Biochemist: The target is a bacterial four helix bundle protein, or possibly one domain of it: MNNKEFAKQLEVRTRLFGISVIKLSATLPNTIEGKVIRNQITKSGTSIGANYREANRSRSKKDFKNKIKISESEASETEYWLEIINDLNWVESKQLNTIIKEAKELLALFTSIANKL

The starting design is a 92-residue minibinder: MSDEEVAEPAVAFLFKYHRRFGVDLPQVQELVAAAKQAYELVSRNPEARELFRWARENLGGSSDAWAELSDEERERKYRTLVRYIRRFAASQ

Where do they meet?

Structural biologist: Every structure and binding effect here is computed rather than measured. The target offers a helical face with hydrophobic Ile32, Val36, Ile37, Tyr80, Trp81, Ile84 and Leu88, alongside polar Glu33, Lys35, Gln40, Glu77 and Asp87. The binder covers it mainly with helices 1 and 2.

Biochemist: What does Arg19→Glu/Lys36→Arg/Asp64→Leu do to the binder?

Structural biologist: It underperforms the start by a wide margin in silico. Binder Arg19 originally pairs with target Glu83 and Asp87, Lys36 with target Glu33, and Asp64 with target Lys43. The mutant cannot be placed reliably. Putting glutamate beside acidic target residues is a plausible cause, but it isn't isolated.

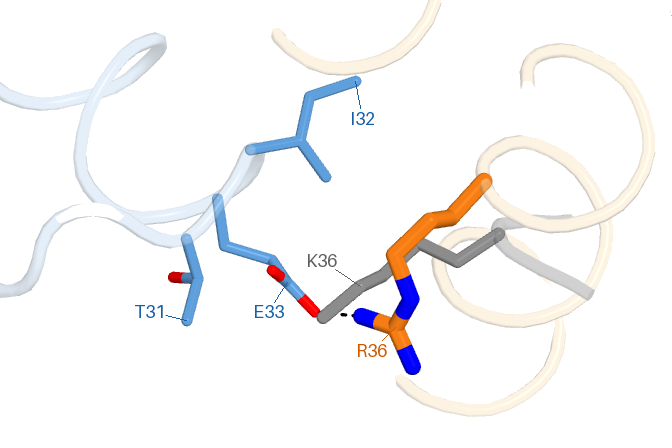
Binder Lys36→Arg near target Thr31, Ile32 and Glu33, with the old side chain gray, the new one orange and target residues blue. These views use one predicted model apiece and draw its polar contacts as dashes; only those that persist from model to model count as bonds in the text.

Biochemist: And Glu8→Gln/Ala12→Leu/Ala67→Asp?

Structural biologist: That outperforms the start in silico and becomes the running best. On binder helix 1, Gln8 gives up the salt bridge to target Lys35 but stays against Val36. Binder Leu12 keeps alanine's contact with target Val36 and also reaches Gln40, while Asp67, on binder helix 4, makes no lasting contact. Binder Arg19 also swaps its salt bridge from target Glu83 to Glu77. Leucine may fill the interface better, though the substitutions share the credit.

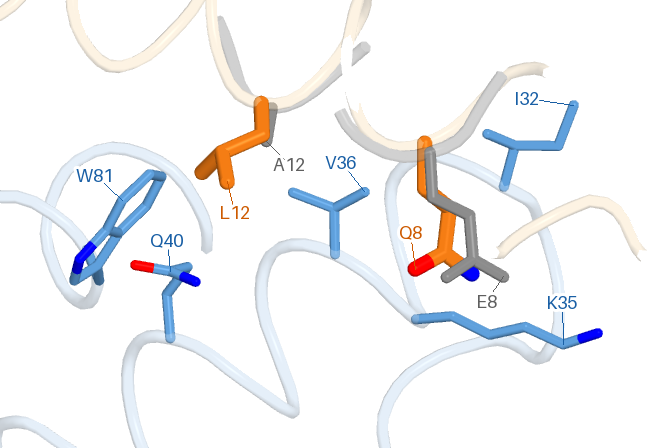
Binder Glu8→Gln/Ala12→Leu with target Ile32, Lys35, Val36, Gln40 and Trp81.

Biochemist: On that background, what about Asp3→His/Phe15→Leu/Gln29→Glu?

Structural biologist: It is predicted to destabilize the complex greatly. Binder His3 loses aspartate's contact with target Ile32 and its salt bridge to Lys35. On helix 1, binder Leu15 still meets target Ile37 and Trp81 but no longer reaches Glu33. Binder Glu29 stays against target Leu88. The lost charge pair and the missing aromatic ring could both contribute.

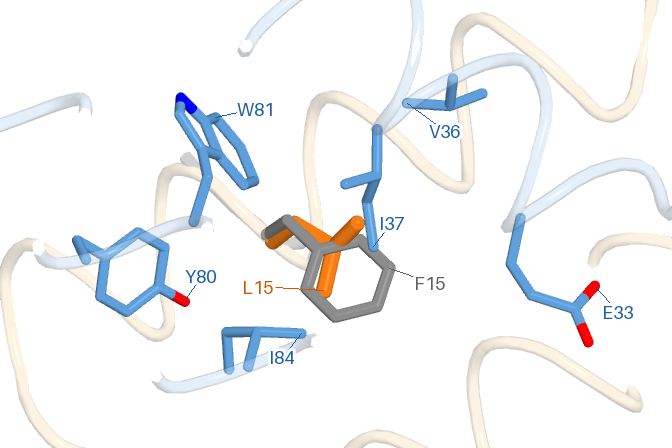
Binder Phe15→Leu among target Glu33, Val36, Ile37, Tyr80, Trp81 and Ile84.

Biochemist: How does Arg19→Lys/Leu25→Arg/Tyr39→Val fare?

Structural biologist: In silico, it heavily underperforms the running best. Binder Lys19 still lies against target Glu77 and Tyr80, but lacks arginine's salt bridge to Glu77 and hydrogen bond to Ser76, so positive charge alone may not replace the guanidinium group. On binder helix 2, Arg25 gains a salt bridge to target Asp87, while Val39 only grazes target Ile32, where tyrosine rests firmly.

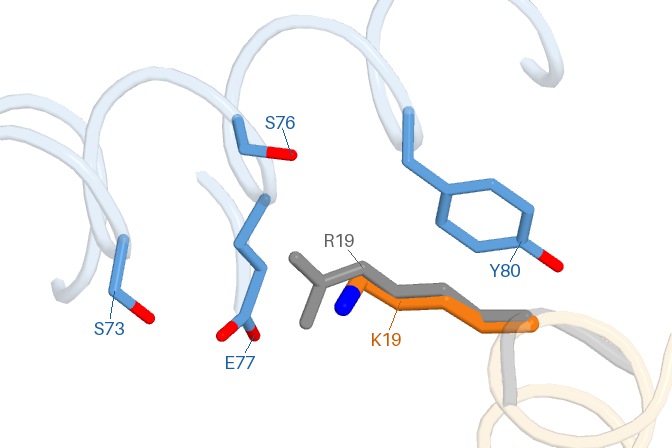
Binder Arg19→Lys with target Ser73, Ser76, Glu77 and Tyr80.

Biochemist: What about Leu12→Glu alone?

Structural biologist: This substitution is predicted to destabilize the complex. Binder Glu12 keeps the contact with target Val36 and replaces packing against Gln40 with a hydrogen bond. I infer that this bond doesn't repay the cost of stripping water from a carboxylate beside a hydrophobic patch.

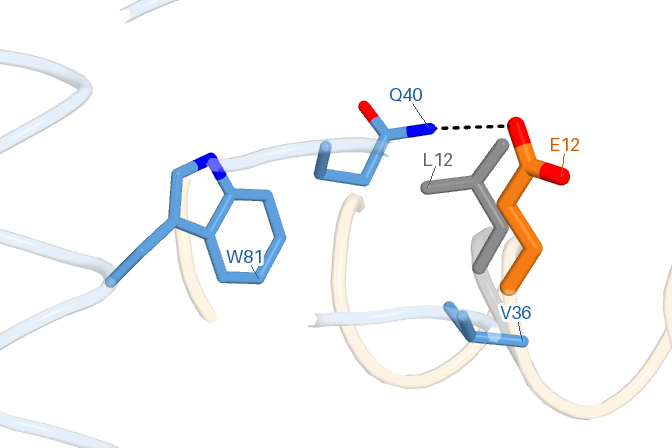
Binder Leu12→Glu beside target Val36, Gln40 and Trp81.

Biochemist: And Leu12→Val/Arg19→Thr/Lys36→Ile?

Structural biologist: The mutant underperforms severely in silico. Binder Val12 meets target Gln40 and Trp81 but leaves Val36. Binder Thr19 retains only target Tyr80, and Ile36 keeps target Ile32 but cannot form lysine's salt bridge to Glu33. Shorter, uncharged side chains at binder positions 19 and 36 probably leave the target's acids without good partners.

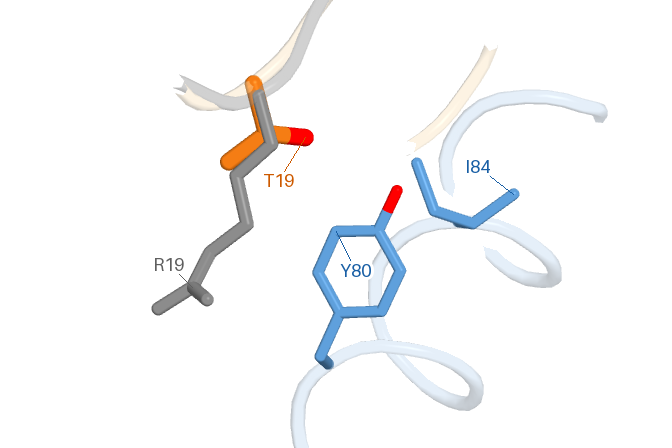
Binder Arg19→Thr with target Tyr80 and Ile84, the old binder superimposed on the new pose.

Biochemist: What happens with Val11→Phe?

Structural biologist: A large destabilization of the complex is predicted. On binder helix 1, phenylalanine touches the same target residues as valine: Ile32, Glu33 and Val36. Elsewhere, despite some new contacts, binder Arg19 loses its salt bridge to target Glu77, and Leu25 leaves target Ile84. The ring may be too bulky for this spot, disturbing the fit further along.

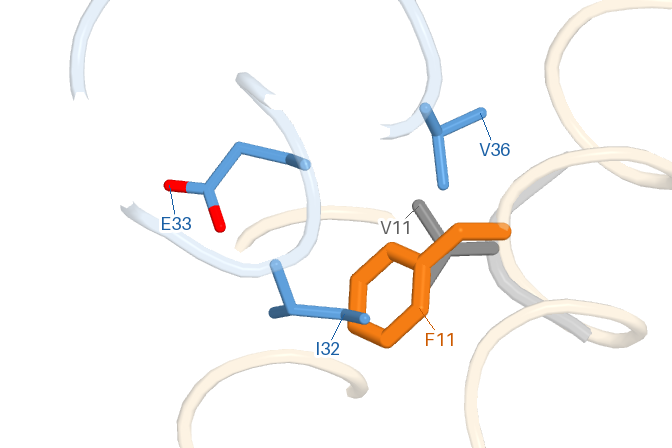
Binder Val11→Phe against target Ile32, Glu33 and Val36.

Biochemist: How about Arg19→Tyr/Leu25→Ile/Gln29→Arg?

Structural biologist: It falls far short of the running best in silico. Binder Tyr19 preserves packing against target Glu77 and Tyr80 without arginine's polar bonds. Binder Ile25 keeps target Ile84 but loses Asp87, and Arg29 stays on target Leu88. The hydrogen bond from binder His18 to target Tyr80 also goes, suggesting that packing alone isn't enough in this region.

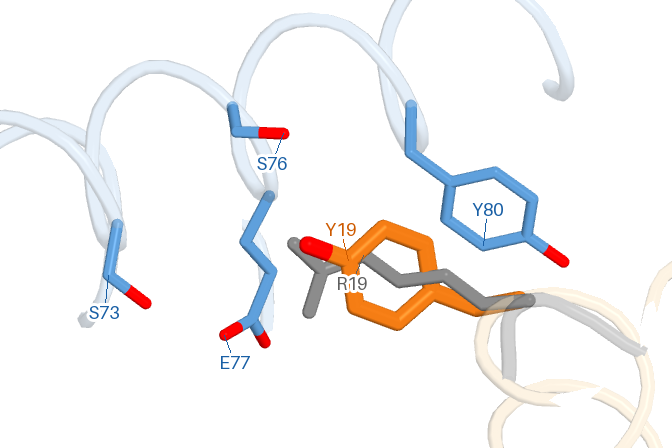
Binder Arg19→Tyr near target Ser73, Ser76, Glu77 and Tyr80.

Biochemist: And Leu12→Pro?

Structural biologist: That is predicted to destabilize the complex sharply. Binder Leu12 sits against target Val36 and Gln40, whereas the proline mutant has no dependable placement. Proline lacks the backbone amide hydrogen a helix uses, so it probably distorts helix 1 as well as removing leucine's packing.

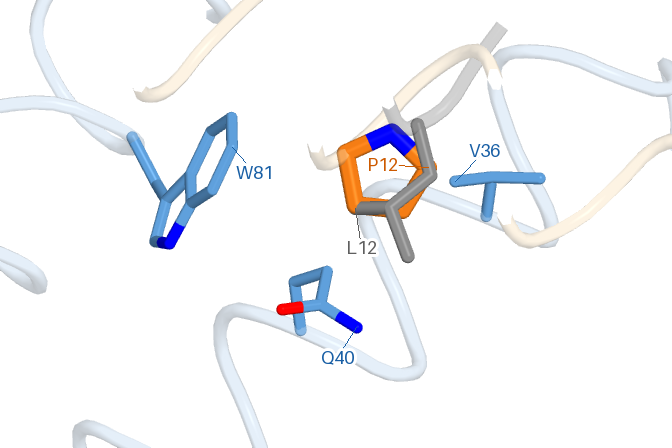
Binder Leu12→Pro with target Val36, Gln40 and Trp81.

Biochemist: What does Asp3→Gln/His18→Val/Arg19→Leu do?

Structural biologist: It greatly underperforms in silico, and the binder shifts on the target. Binder Gln3 loses the salt bridge to target Lys35. Binder Val18 gives up histidine's hydrogen bond and packing with target Tyr80, and merely brushes Ile84. Binder Leu19 lies on target Tyr80 and Trp81, away from Ser76 and Glu77. The lost polar bonds may be what keeps helix 1 in register.

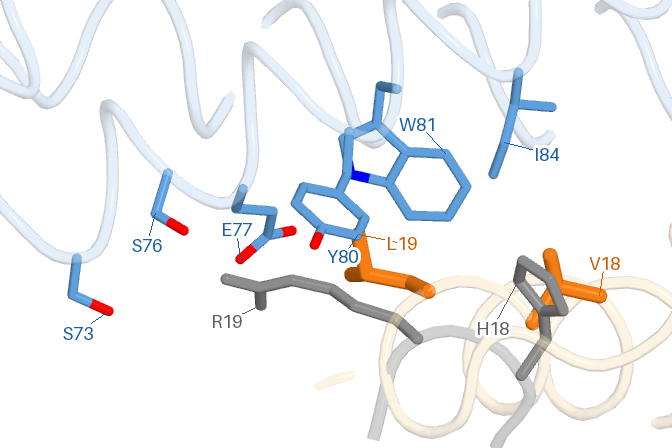
Binder His18→Val/Arg19→Leu with target Ser73, Ser76, Glu77, Tyr80, Trp81 and Ile84.

Biochemist: And Val11→Met/Arg19→Trp/Leu25→Val?

Structural biologist: The prediction is a much less stable complex. Binder Met11 keeps target Ile32 but loses Glu33 and Val36. Binder Trp19 covers target Glu77 and Tyr80 without a salt bridge, and Val25 no longer reaches target Ile84. All of these side chains are hydrophobic, but their shapes seem to suit the surface poorly.

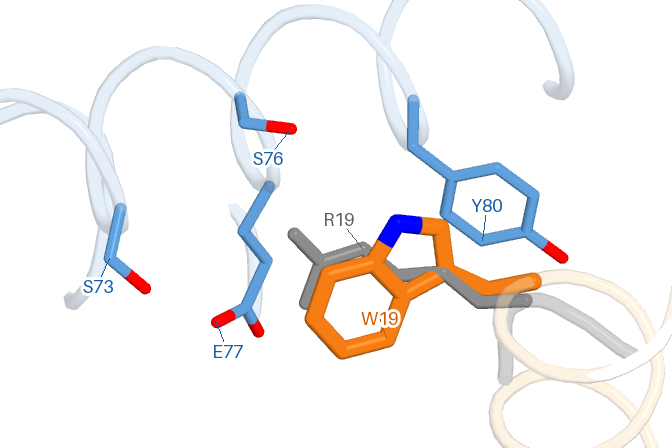
Binder Arg19→Trp beside target Ser73, Ser76, Glu77 and Tyr80.

Biochemist: What about Arg19→Pro/Leu25→Met/Lys36→Gln?

Structural biologist: This mutant underperforms drastically in silico, and its position is too uncertain to assign contacts. It removes the binder charges that pair with target Glu77 and Glu33, and puts proline in helix 1. Either could account for the result, leaving the effect of binder Met25 unknown.

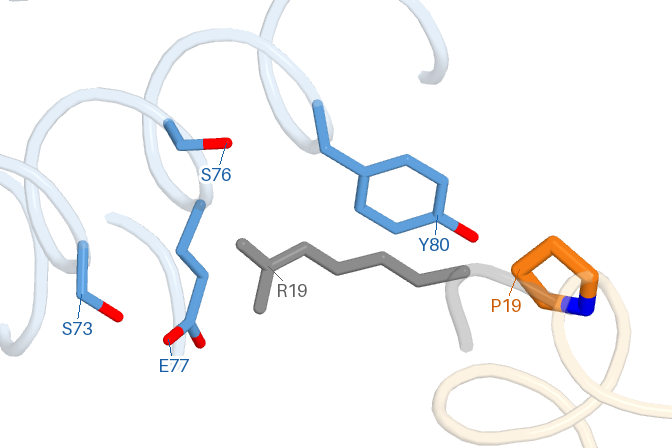
Binder Arg19→Pro with target Ser73, Ser76, Glu77 and Tyr80, the mutant superimposed on the earlier design's pose.

Biochemist: How does Pro9→Gln/Leu25→Phe/Glu68→Arg fare?

Structural biologist: It is predicted to stabilize the complex and becomes the running best. On binder helix 2, Phe25 keeps leucine's contacts with target Ile84 and Asp87 and adds Leu88, plausibly covering more hydrophobic surface. Binder positions 9 and 68 make no persistent target contact before or after. Still, removing proline could steady helix 1, so I can't credit the ring alone.

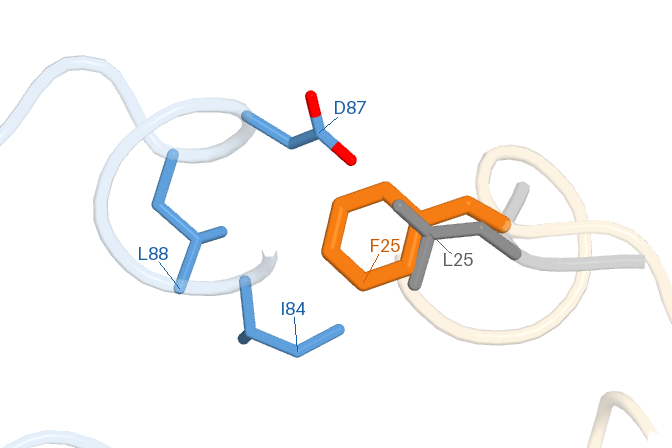
Binder Leu25→Phe against target Ile84, Asp87 and Leu88.

Biochemist: From there, what does Leu12→Ala/Gln29→Pro/Lys36→Arg do?

Structural biologist: In silico, it underperforms by a long way. Binder Leu12 now spans target Val36, Gln40 and Trp81, and alanine retains only Gln40. Binder Pro29 loses target Leu88 and may bend helix 2. Binder Arg36 preserves the salt bridge to target Glu33 but not the packing against Ile32. Thinner hydrophobic coverage is a likely common thread.

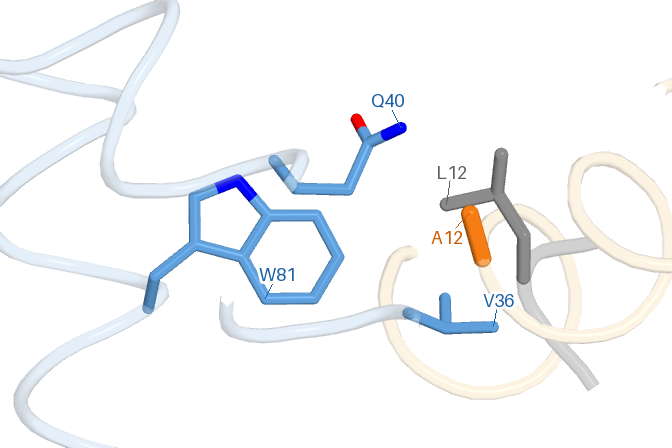
Binder Leu12→Ala near target Val36, Gln40 and Trp81.

Biochemist: And Gln8→Leu/Pro26→Ala/Gln27→Glu?

Structural biologist: That combination is predicted to destabilize the complex. Binder Leu8 extends beyond target Val36 to Ile32 and Lys35, while binder positions 26 and 27 stay off the interface. Binder Asp64 gains a salt bridge to target Lys43, but Phe15 loses target Ile37. With contacts mostly gained, they don't readily explain the result.

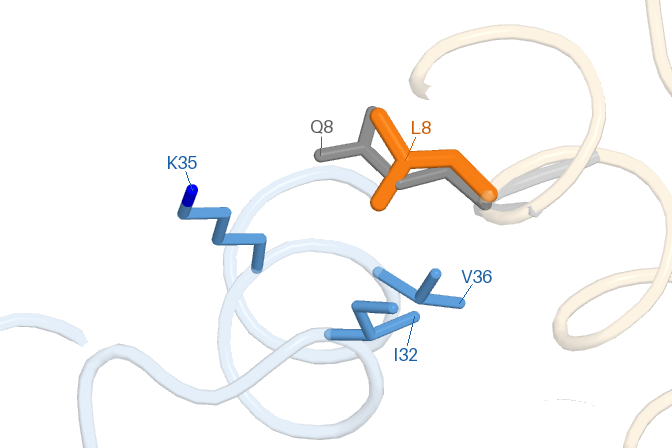
Binder Gln8→Leu with target Ile32, Lys35 and Val36.

Biochemist: What about Asp64→Ser?

Structural biologist: It outperforms the running best in silico and is kept. On binder helix 4, Asp64 only skims target Lys43, and serine has no consistent target contact. The gain belongs to this substitution, but the contacts don't reveal why.

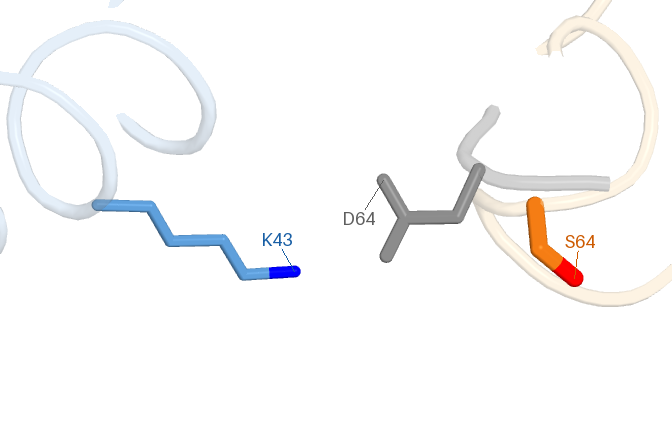
Binder Asp64→Ser with target Lys43.

Biochemist: Which design is best overall?

Structural biologist: That last mutant, which far outperforms the start in silico and has a confidently predicted interface. It carries Glu8→Gln/Pro9→Gln/Ala12→Leu/Leu25→Phe/Asp64→Ser/Ala67→Asp/Glu68→Arg.

Its sequence is: MSDEEVAQQAVLFLFKYHRRFGVDFPQVQELVAAAKQAYELVSRNPEARELFRWARENLGGSSSAWDRLSDEERERKYRTLVRYIRRFAASQ

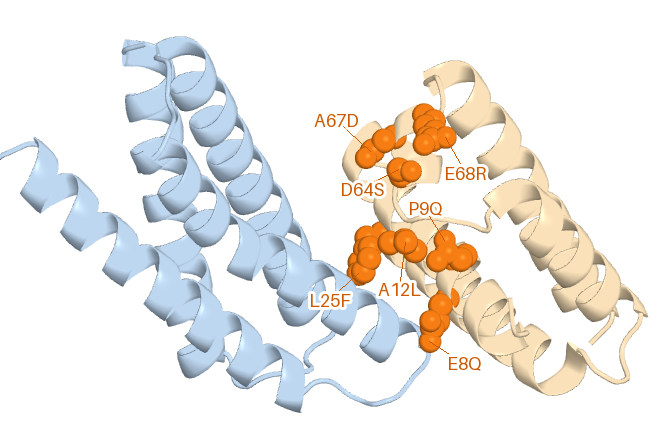
The whole final complex, with the target pale blue, the binder pale orange and side chains that differ from the start as orange spheres.

Biochemist: So what does this target want from a binder?

Structural biologist: The predictions favor well-fitted hydrophobic side chains on binder helix 1: compact Val11 against target Ile32 and Val36, Leu12 across target Val36, Gln40 and Trp81, and aromatic Phe15 against target Ile37, Trp81 and Ile84. On binder helix 2, they favor Phe25 over target Ile84 and Leu88, with Tyr39 on target Ile32.

Around that core, they favor specific polar partners: binder His18 for target Tyr80, Arg19 for target Glu77, and Lys36 for target Glu33. Serine is preferred to aspartate at binder position 64. The evidence is cleanest at positions 11, 12 and 64, since the others change only in combinations.

The predictions argue against a bulky ring at binder position 11, a carboxylate at 12, replacing Arg19, and putting proline at contact positions within the helices.